Engineer: The target is a thioesterase domain-containing protein from Pandoraea oxalativorans. Its site is a stretch of beta strands and neighbouring loops, and the binder is a nanobody.

Target sequence: MAIVFAFTYKGFRMLCTALPETGGGFRATAQISSLTPGVSHDDRVITVHGGVYVKGPAAIEGAASLARMWVDAHPTK

Starting nanobody: QVQLVESGGGLVQAGGSLRLSCAASGSIPRILEMGWYRQAPGKQREVVATSLITGVTEYADSVKGRFTISRDNDKNTVDLQMNNLKPEDTADYYCRAVIQLSVSDKRAYWGQGTQVTVSS

Folding the sequences together gives this model.
């Protein structure tokens, strides 16, 4: 089953997912969205893609690291 | 278009209880996360409680043991039972949902907010 972990970082909400792959391992992804409401009713969610990891917790840590890096590179959105 | 409809806010004395409710309306394919956030004057909006699509729940440390989130995937609702309320719980409370609209399109939605005021 997929493993999920969510947290808040510098005004963004992160949902990290470790998804089992056919053939073994866990694919790391993170969904990133702003906690600052936009003028419209929808805020787009950015997906960052990591690699495949042997263990689910490692995939979560990888996804979280990539998500924090993305946020640090986009500081005003 | 997805709309989140909130209810249940109000004025309550410290030690009291309130129940907030939020329903997502429209044709809703898949809700990845649904939960409650709050914002007190002069502070940043913070997570209070969330329910993830896997059934995992998360609570802010300040509300653990006092607040309970419940999610009904059939009705696309999320409720927040708030017990033993304290003045520091005073804030605007916002429902938020992260929804997968299509394979490549995910969006976050906010409700209009409901005020909770806890008096001494």

How do they meet?

Analyst: Every structure and binding effect here comes from computation rather than measurement. Numbering runs sequentially along each chain, without an antibody scheme.

The binder's E33, Y37, T50 and E58 surround target R13 with salt bridges and hydrogen bonds. Its L32, L52 and T54 cover a hydrophobic patch formed by target V4, A6 and L15. In CDR3, R96 hydrogen-bonds to target S33 and S34, while K106 and A108 pair backbones with target V45 and D43. Framework residues rest against target L35 and P37.

Engineer: What does the binder mutation E33H do?

Analyst: Computed binding goes down sharply. In CDR1, E33 forms a salt bridge with target R13, and with histidine no reliable pose emerges. A mostly neutral ring probably cannot replace that negative charge. The start remains the incumbent, our best design so far.

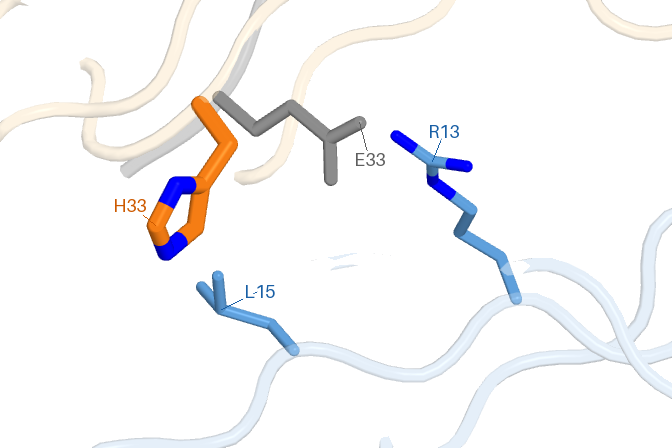
E33H overlaid on the earlier pose near target R13 and L15, with the old side chain gray, the new one orange and target residues blue. Here and below, any dashes link polar atoms that lie close in one sampled model; the text follows the consensus of the predictions, so the two can differ.

Engineer: And L52M with R96V?

Analyst: That candidate is a far poorer predicted binder, with no dependable placement. L52 in CDR2 sits on target V4, A6 and L15, where methionine would be more flexible. Valine cannot make R96's side-chain hydrogen bonds. Either change could be responsible.

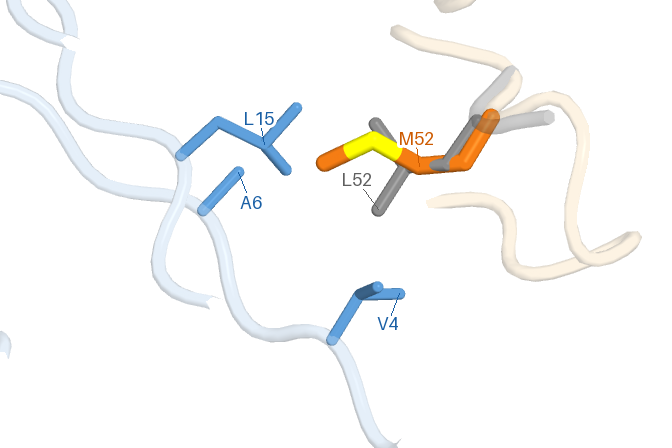
L52M overlaid on the earlier pose, with target V4, A6 and L15.

Engineer: What about L32P and S104G?

Analyst: Computed binding falls steeply, and the pose is uncertain. L32 leans on target L15, whereas S104 in CDR3 has no lasting partner. Proline may distort CDR1 and glycine may loosen CDR3, but their effects cannot be separated.

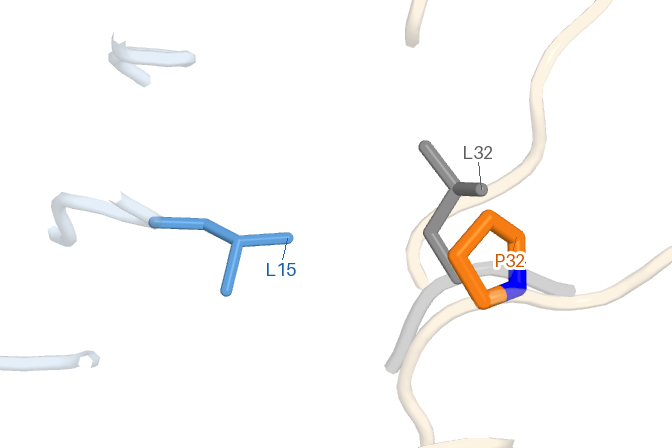
L32P overlaid on the earlier pose, beside target L15.

Engineer: How does K106I fare with A108K?

Analyst: It is a poorer predicted binder. The original residues make CDR3's backbone hydrogen bonds to target V45 and D43. The new side chains might disturb that pairing, though this candidate's placement is too doubtful to tell.

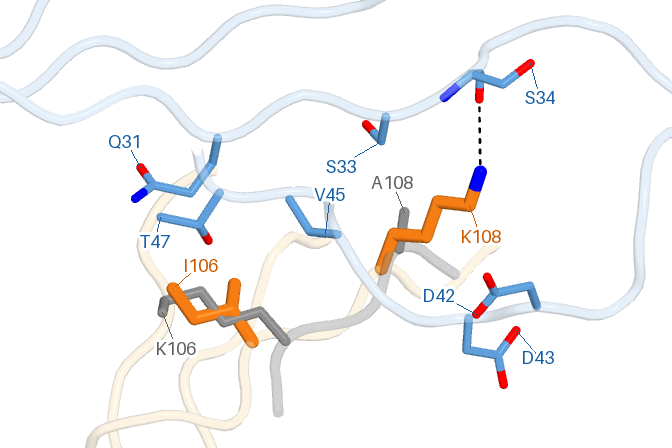
K106I and A108K near target Q31, S33, D43 and V45.

Engineer: And K106F alone?

Analyst: Computed binding goes up, making this the incumbent. Like lysine, phenylalanine lies against target Q31 and V45 and keeps the backbone bond, but an uncharged ring probably covers that surface better. Elsewhere, binder E33 and V98 replace L52 against target L15, and binder R107 no longer sits close to the like-charged target R44.

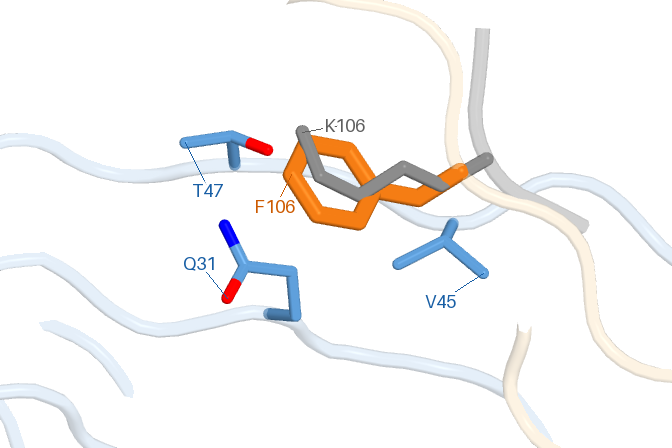
K106F beside target Q31, V45 and T47.

Engineer: From there, what do E33D and F106S do?

Analyst: They send computed binding far down, leaving no trustworthy pose. Aspartate keeps E33's charge but may be too short to bridge well to target R13. Serine also removes the ring from target Q31 and V45, so the blame cannot be assigned.

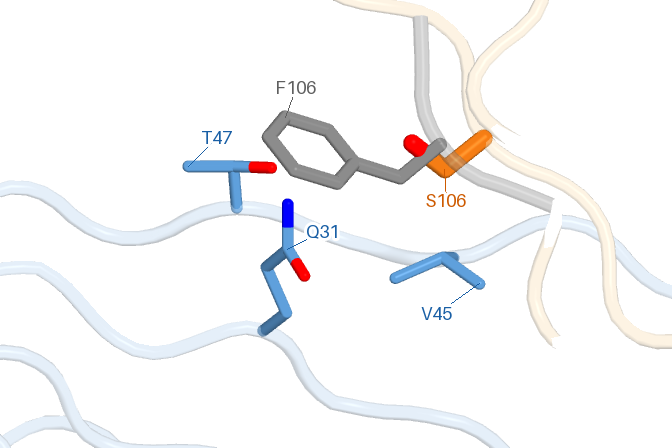
F106S beside target Q31, V45 and T47.

Engineer: What happens with A108Y?

Analyst: The candidate is a poorer predicted binder. Tyrosine retains alanine's backbone bond to target D43 and adds packing against target S33, D43, R44 and V45. These contacts do not explain the decline, although fitting a large side chain here may carry a cost.

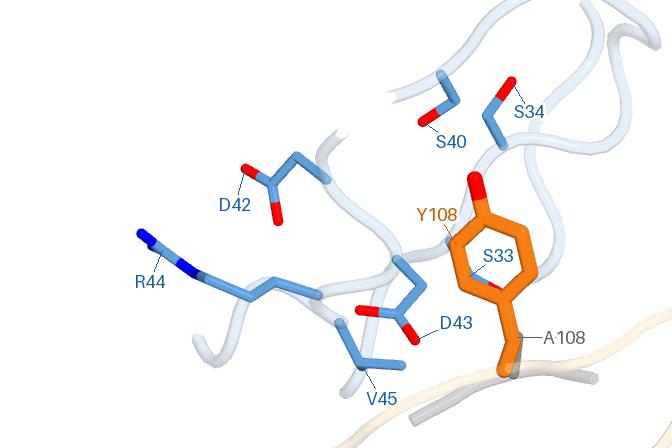
A108Y among target S33, D43, R44 and V45.

Engineer: And E33W with R96Y?

Analyst: Computed binding goes down heavily, and no clear pose is found. Tryptophan cannot supply the salt bridge to target R13, and tyrosine is unlikely to reproduce arginine's bonds to target S33 and S34. Aromatic bulk seems a poor substitute at one or both positions.

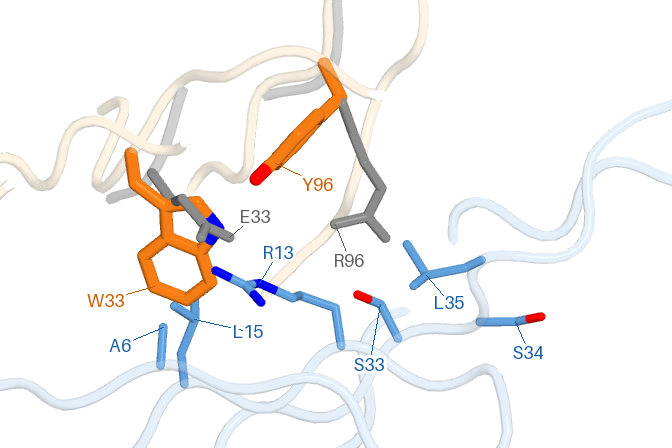
E33W and R96Y overlaid on the earlier pose, with target R13, L15, S33, S34 and L35.

Engineer: What about E58Y with R107Y?

Analyst: This is a better predicted binder, and both mutations carry forward. In CDR2, position 58 trades its salt bridge with target R13 for packing on target F5 and A6 and a hydrogen bond to the A6 backbone. R107 only grazes the target, whereas Y107 lies against target R44 and hydrogen-bonds to it. Either tyrosine could account for the gain.

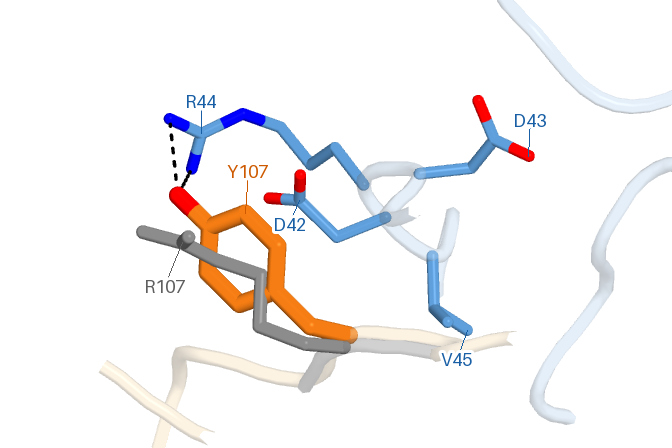
R107Y near target D42, D43, R44 and V45.

Engineer: How does T50L do?

Analyst: Computed binding drops a long way. T50 in CDR2 hydrogen-bonds to target R13, while the leucine candidate has no settled pose. Leucine lacks the hydroxyl and is larger, so it probably both loses that bond and crowds the arginine.

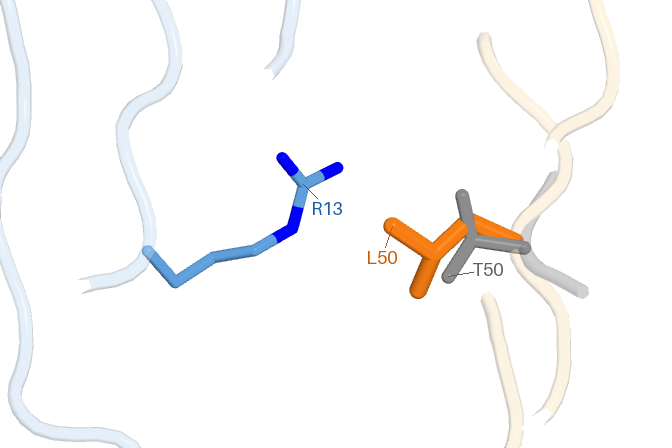
T50L beside target R13.

Engineer: And T54Y with Y107R?

Analyst: Computed binding goes up, and this becomes the incumbent. T54 in CDR2 touches only target V4, while tyrosine spans target A2, V4 and L19. Restoring R107 gives up the hydrogen bond to target R44 and puts like charges together, so the wider hydrophobic cover is the likelier benefit, though it is not isolated.

Binder L32, L52 and V56 also gain contact with target Q31, L15 and V4, respectively. Binder E33 and V98 leave target L15, and binder Y58 loses its hydrogen bond.

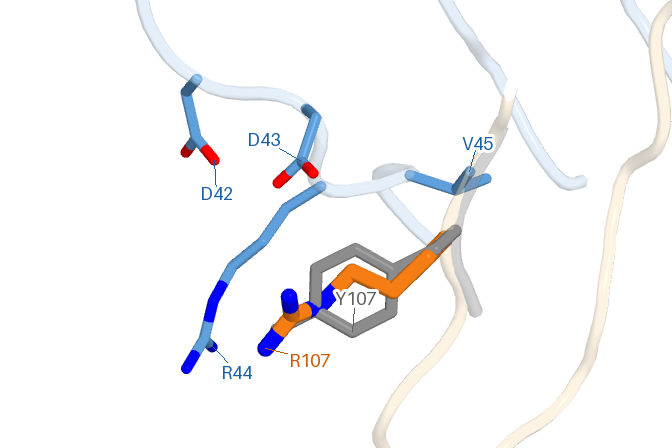
Y107R near target D42, D43, R44 and V45.

Engineer: What follows from R96F and V98I?

Analyst: A much poorer predicted binder, in a shifted pose. F96 meets target R13 and abandons arginine's contacts with target S33, S34 and L35. Nearby in CDR3, I98 presses on target V45, which valine only brushes, but binder L32 and R45 lose their contacts. R96's hydrogen bonds may help set the nanobody's orientation.

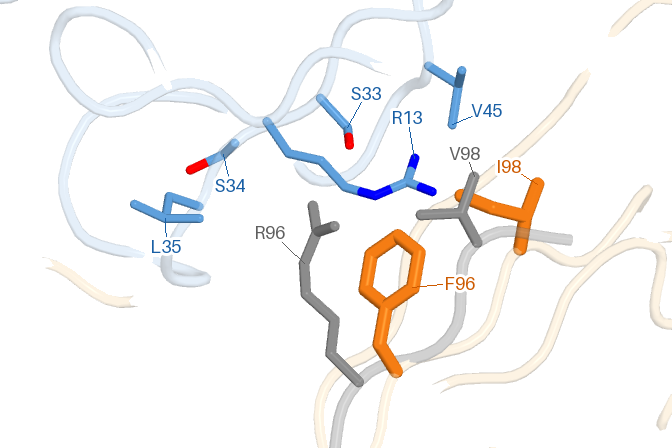
R96F and V98I with target R13, S33, S34, L35 and V45.

Engineer: What about Y54V with F106S?

Analyst: Computed binding goes down sharply. V54 keeps target V4 but loses A2 and L19. S106 retains its contacts with target V45 and hydrogen-bonds to target Q31, and binder Y58 regains its contacts with target F5 and A6. Those additions apparently cannot offset losing two rings.

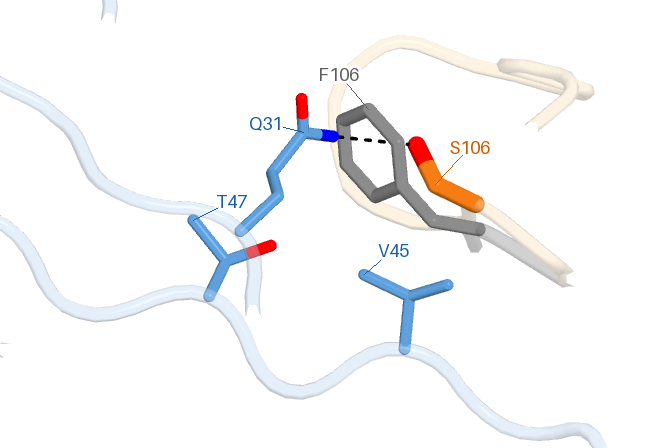
F106S with target Q31, V45 and T47.

Engineer: And L52G with V56I?

Analyst: The result is a far poorer predicted binder. Glycine gives up L52's packing on target V4, A6 and L15, while I56 in CDR2 touches target V4 just as valine does. A gap over the hydrophobic patch is the likely cost, despite a new salt bridge from binder D105 to target R44.

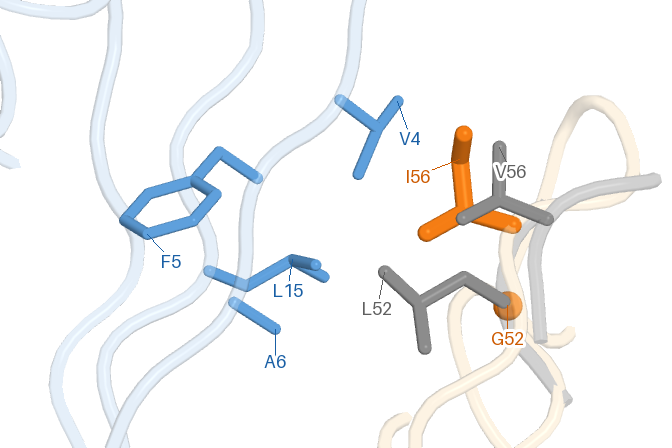
L52G and V56I near target V4, F5, A6 and L15.

Engineer: How do L52F and R96S fare?

Analyst: Computed binding falls a long way, and the nanobody moves on the target. F52 keeps target V4 but exchanges A6 and L15 for T17. S96 bonds to target R13 instead of S33 and S34. This again suggests that R96 anchors the pose, though the bulkier F52 may also displace it.

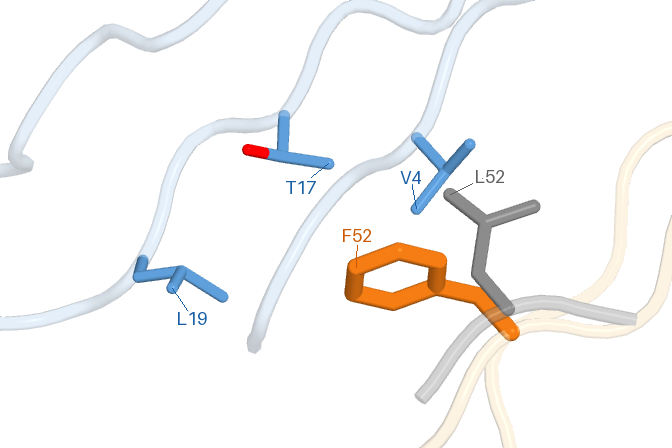
L52F with target V4, T17 and L19, the old binder overlaid on the new pose.

Engineer: What about Y54V with F106Y?

Analyst: It is a poorer predicted binder. Y106 preserves phenylalanine's contacts with target Q31 and V45, while V54 again loses target A2 and L19. The decline is smaller than when Y54V accompanies F106S, which supports an aromatic ring at 106.

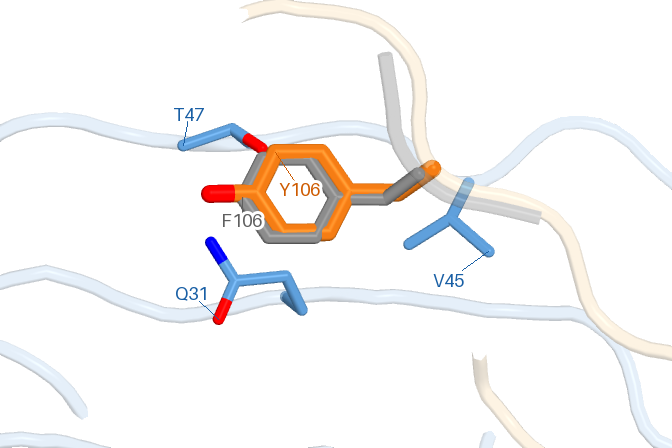
F106Y beside target Q31, V45 and T47.

Engineer: And Y54T with V56I?

Analyst: Computed binding goes down. Threonine keeps only target V4 among tyrosine's partners, and I56 hardly reaches it. Binder Y37 also loses its bond to target R13, and packing around target L15 rearranges. This fits a benefit from Y54, although V56I may contribute.

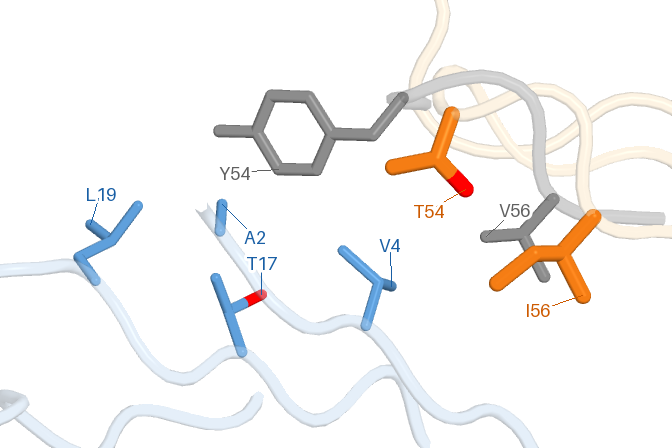
Y54T and V56I near target A2, V4, T17 and L19.

Engineer: What do I53L and Y54D do?

Analyst: They make a poorer predicted binder. In CDR2, L53 loses isoleucine's contact with target V4, and D54 only skims target A2 and V4. A short, charged side chain probably suits this nonpolar surface badly, and a new salt bridge from binder R107 to target D42 does not make up the difference.

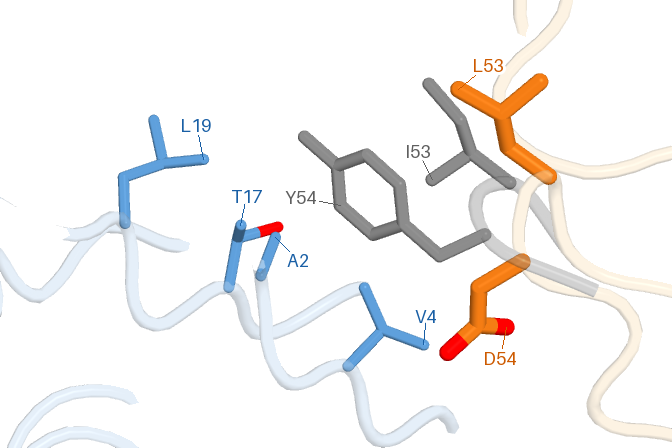
I53L and Y54D near target A2, V4, T17 and L19.

Engineer: Which design is best overall?

Analyst: The incumbent carrying T54Y, E58Y and K106F, a far better predicted binder than the start, with a confidently modelled interface. Only K106F shows its benefit alone, and Y58 has no steady contact in this complex, so its contribution is unclear.

Final nanobody: QVQLVESGGGLVQAGGSLRLSCAASGSIPRILEMGWYRQAPGKQREVVATSLIYGVTYYADSVKGRFTISRDNDKNTVDLQMNNLKPEDTADYYCRAVIQLSVSDFRAYWGQGTQVTVSS

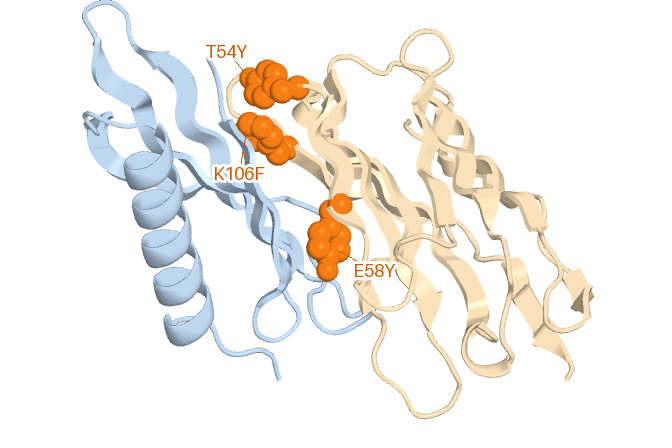
The whole final complex, with the target pale blue, the binder pale orange and side chains that differ from the start as orange spheres.

Engineer: What does this target want from a binder?

Analyst: The predictions favor aromatic rings at binder 106, over target Q31 and V45, and probably at binder 54, over target A2, V4 and L19. They favor keeping binder L32 and L52 on the hydrophobic strand surface, and the framework against target L35 and P37.

They also favor specific polar partners: binder E33's charge and the T50 and Y37 hydroxyls for target R13, and binder R96 for target S33 and S34. A small alanine suits binder 108, where the backbone pairs with target D43.

They argue against replacing E33 or T50 and against bulk at 108. Less directly, through paired mutations, they argue against losing R96 or shrinking 52, 54 or 106. Extra contacts alone do not ensure better computed binding.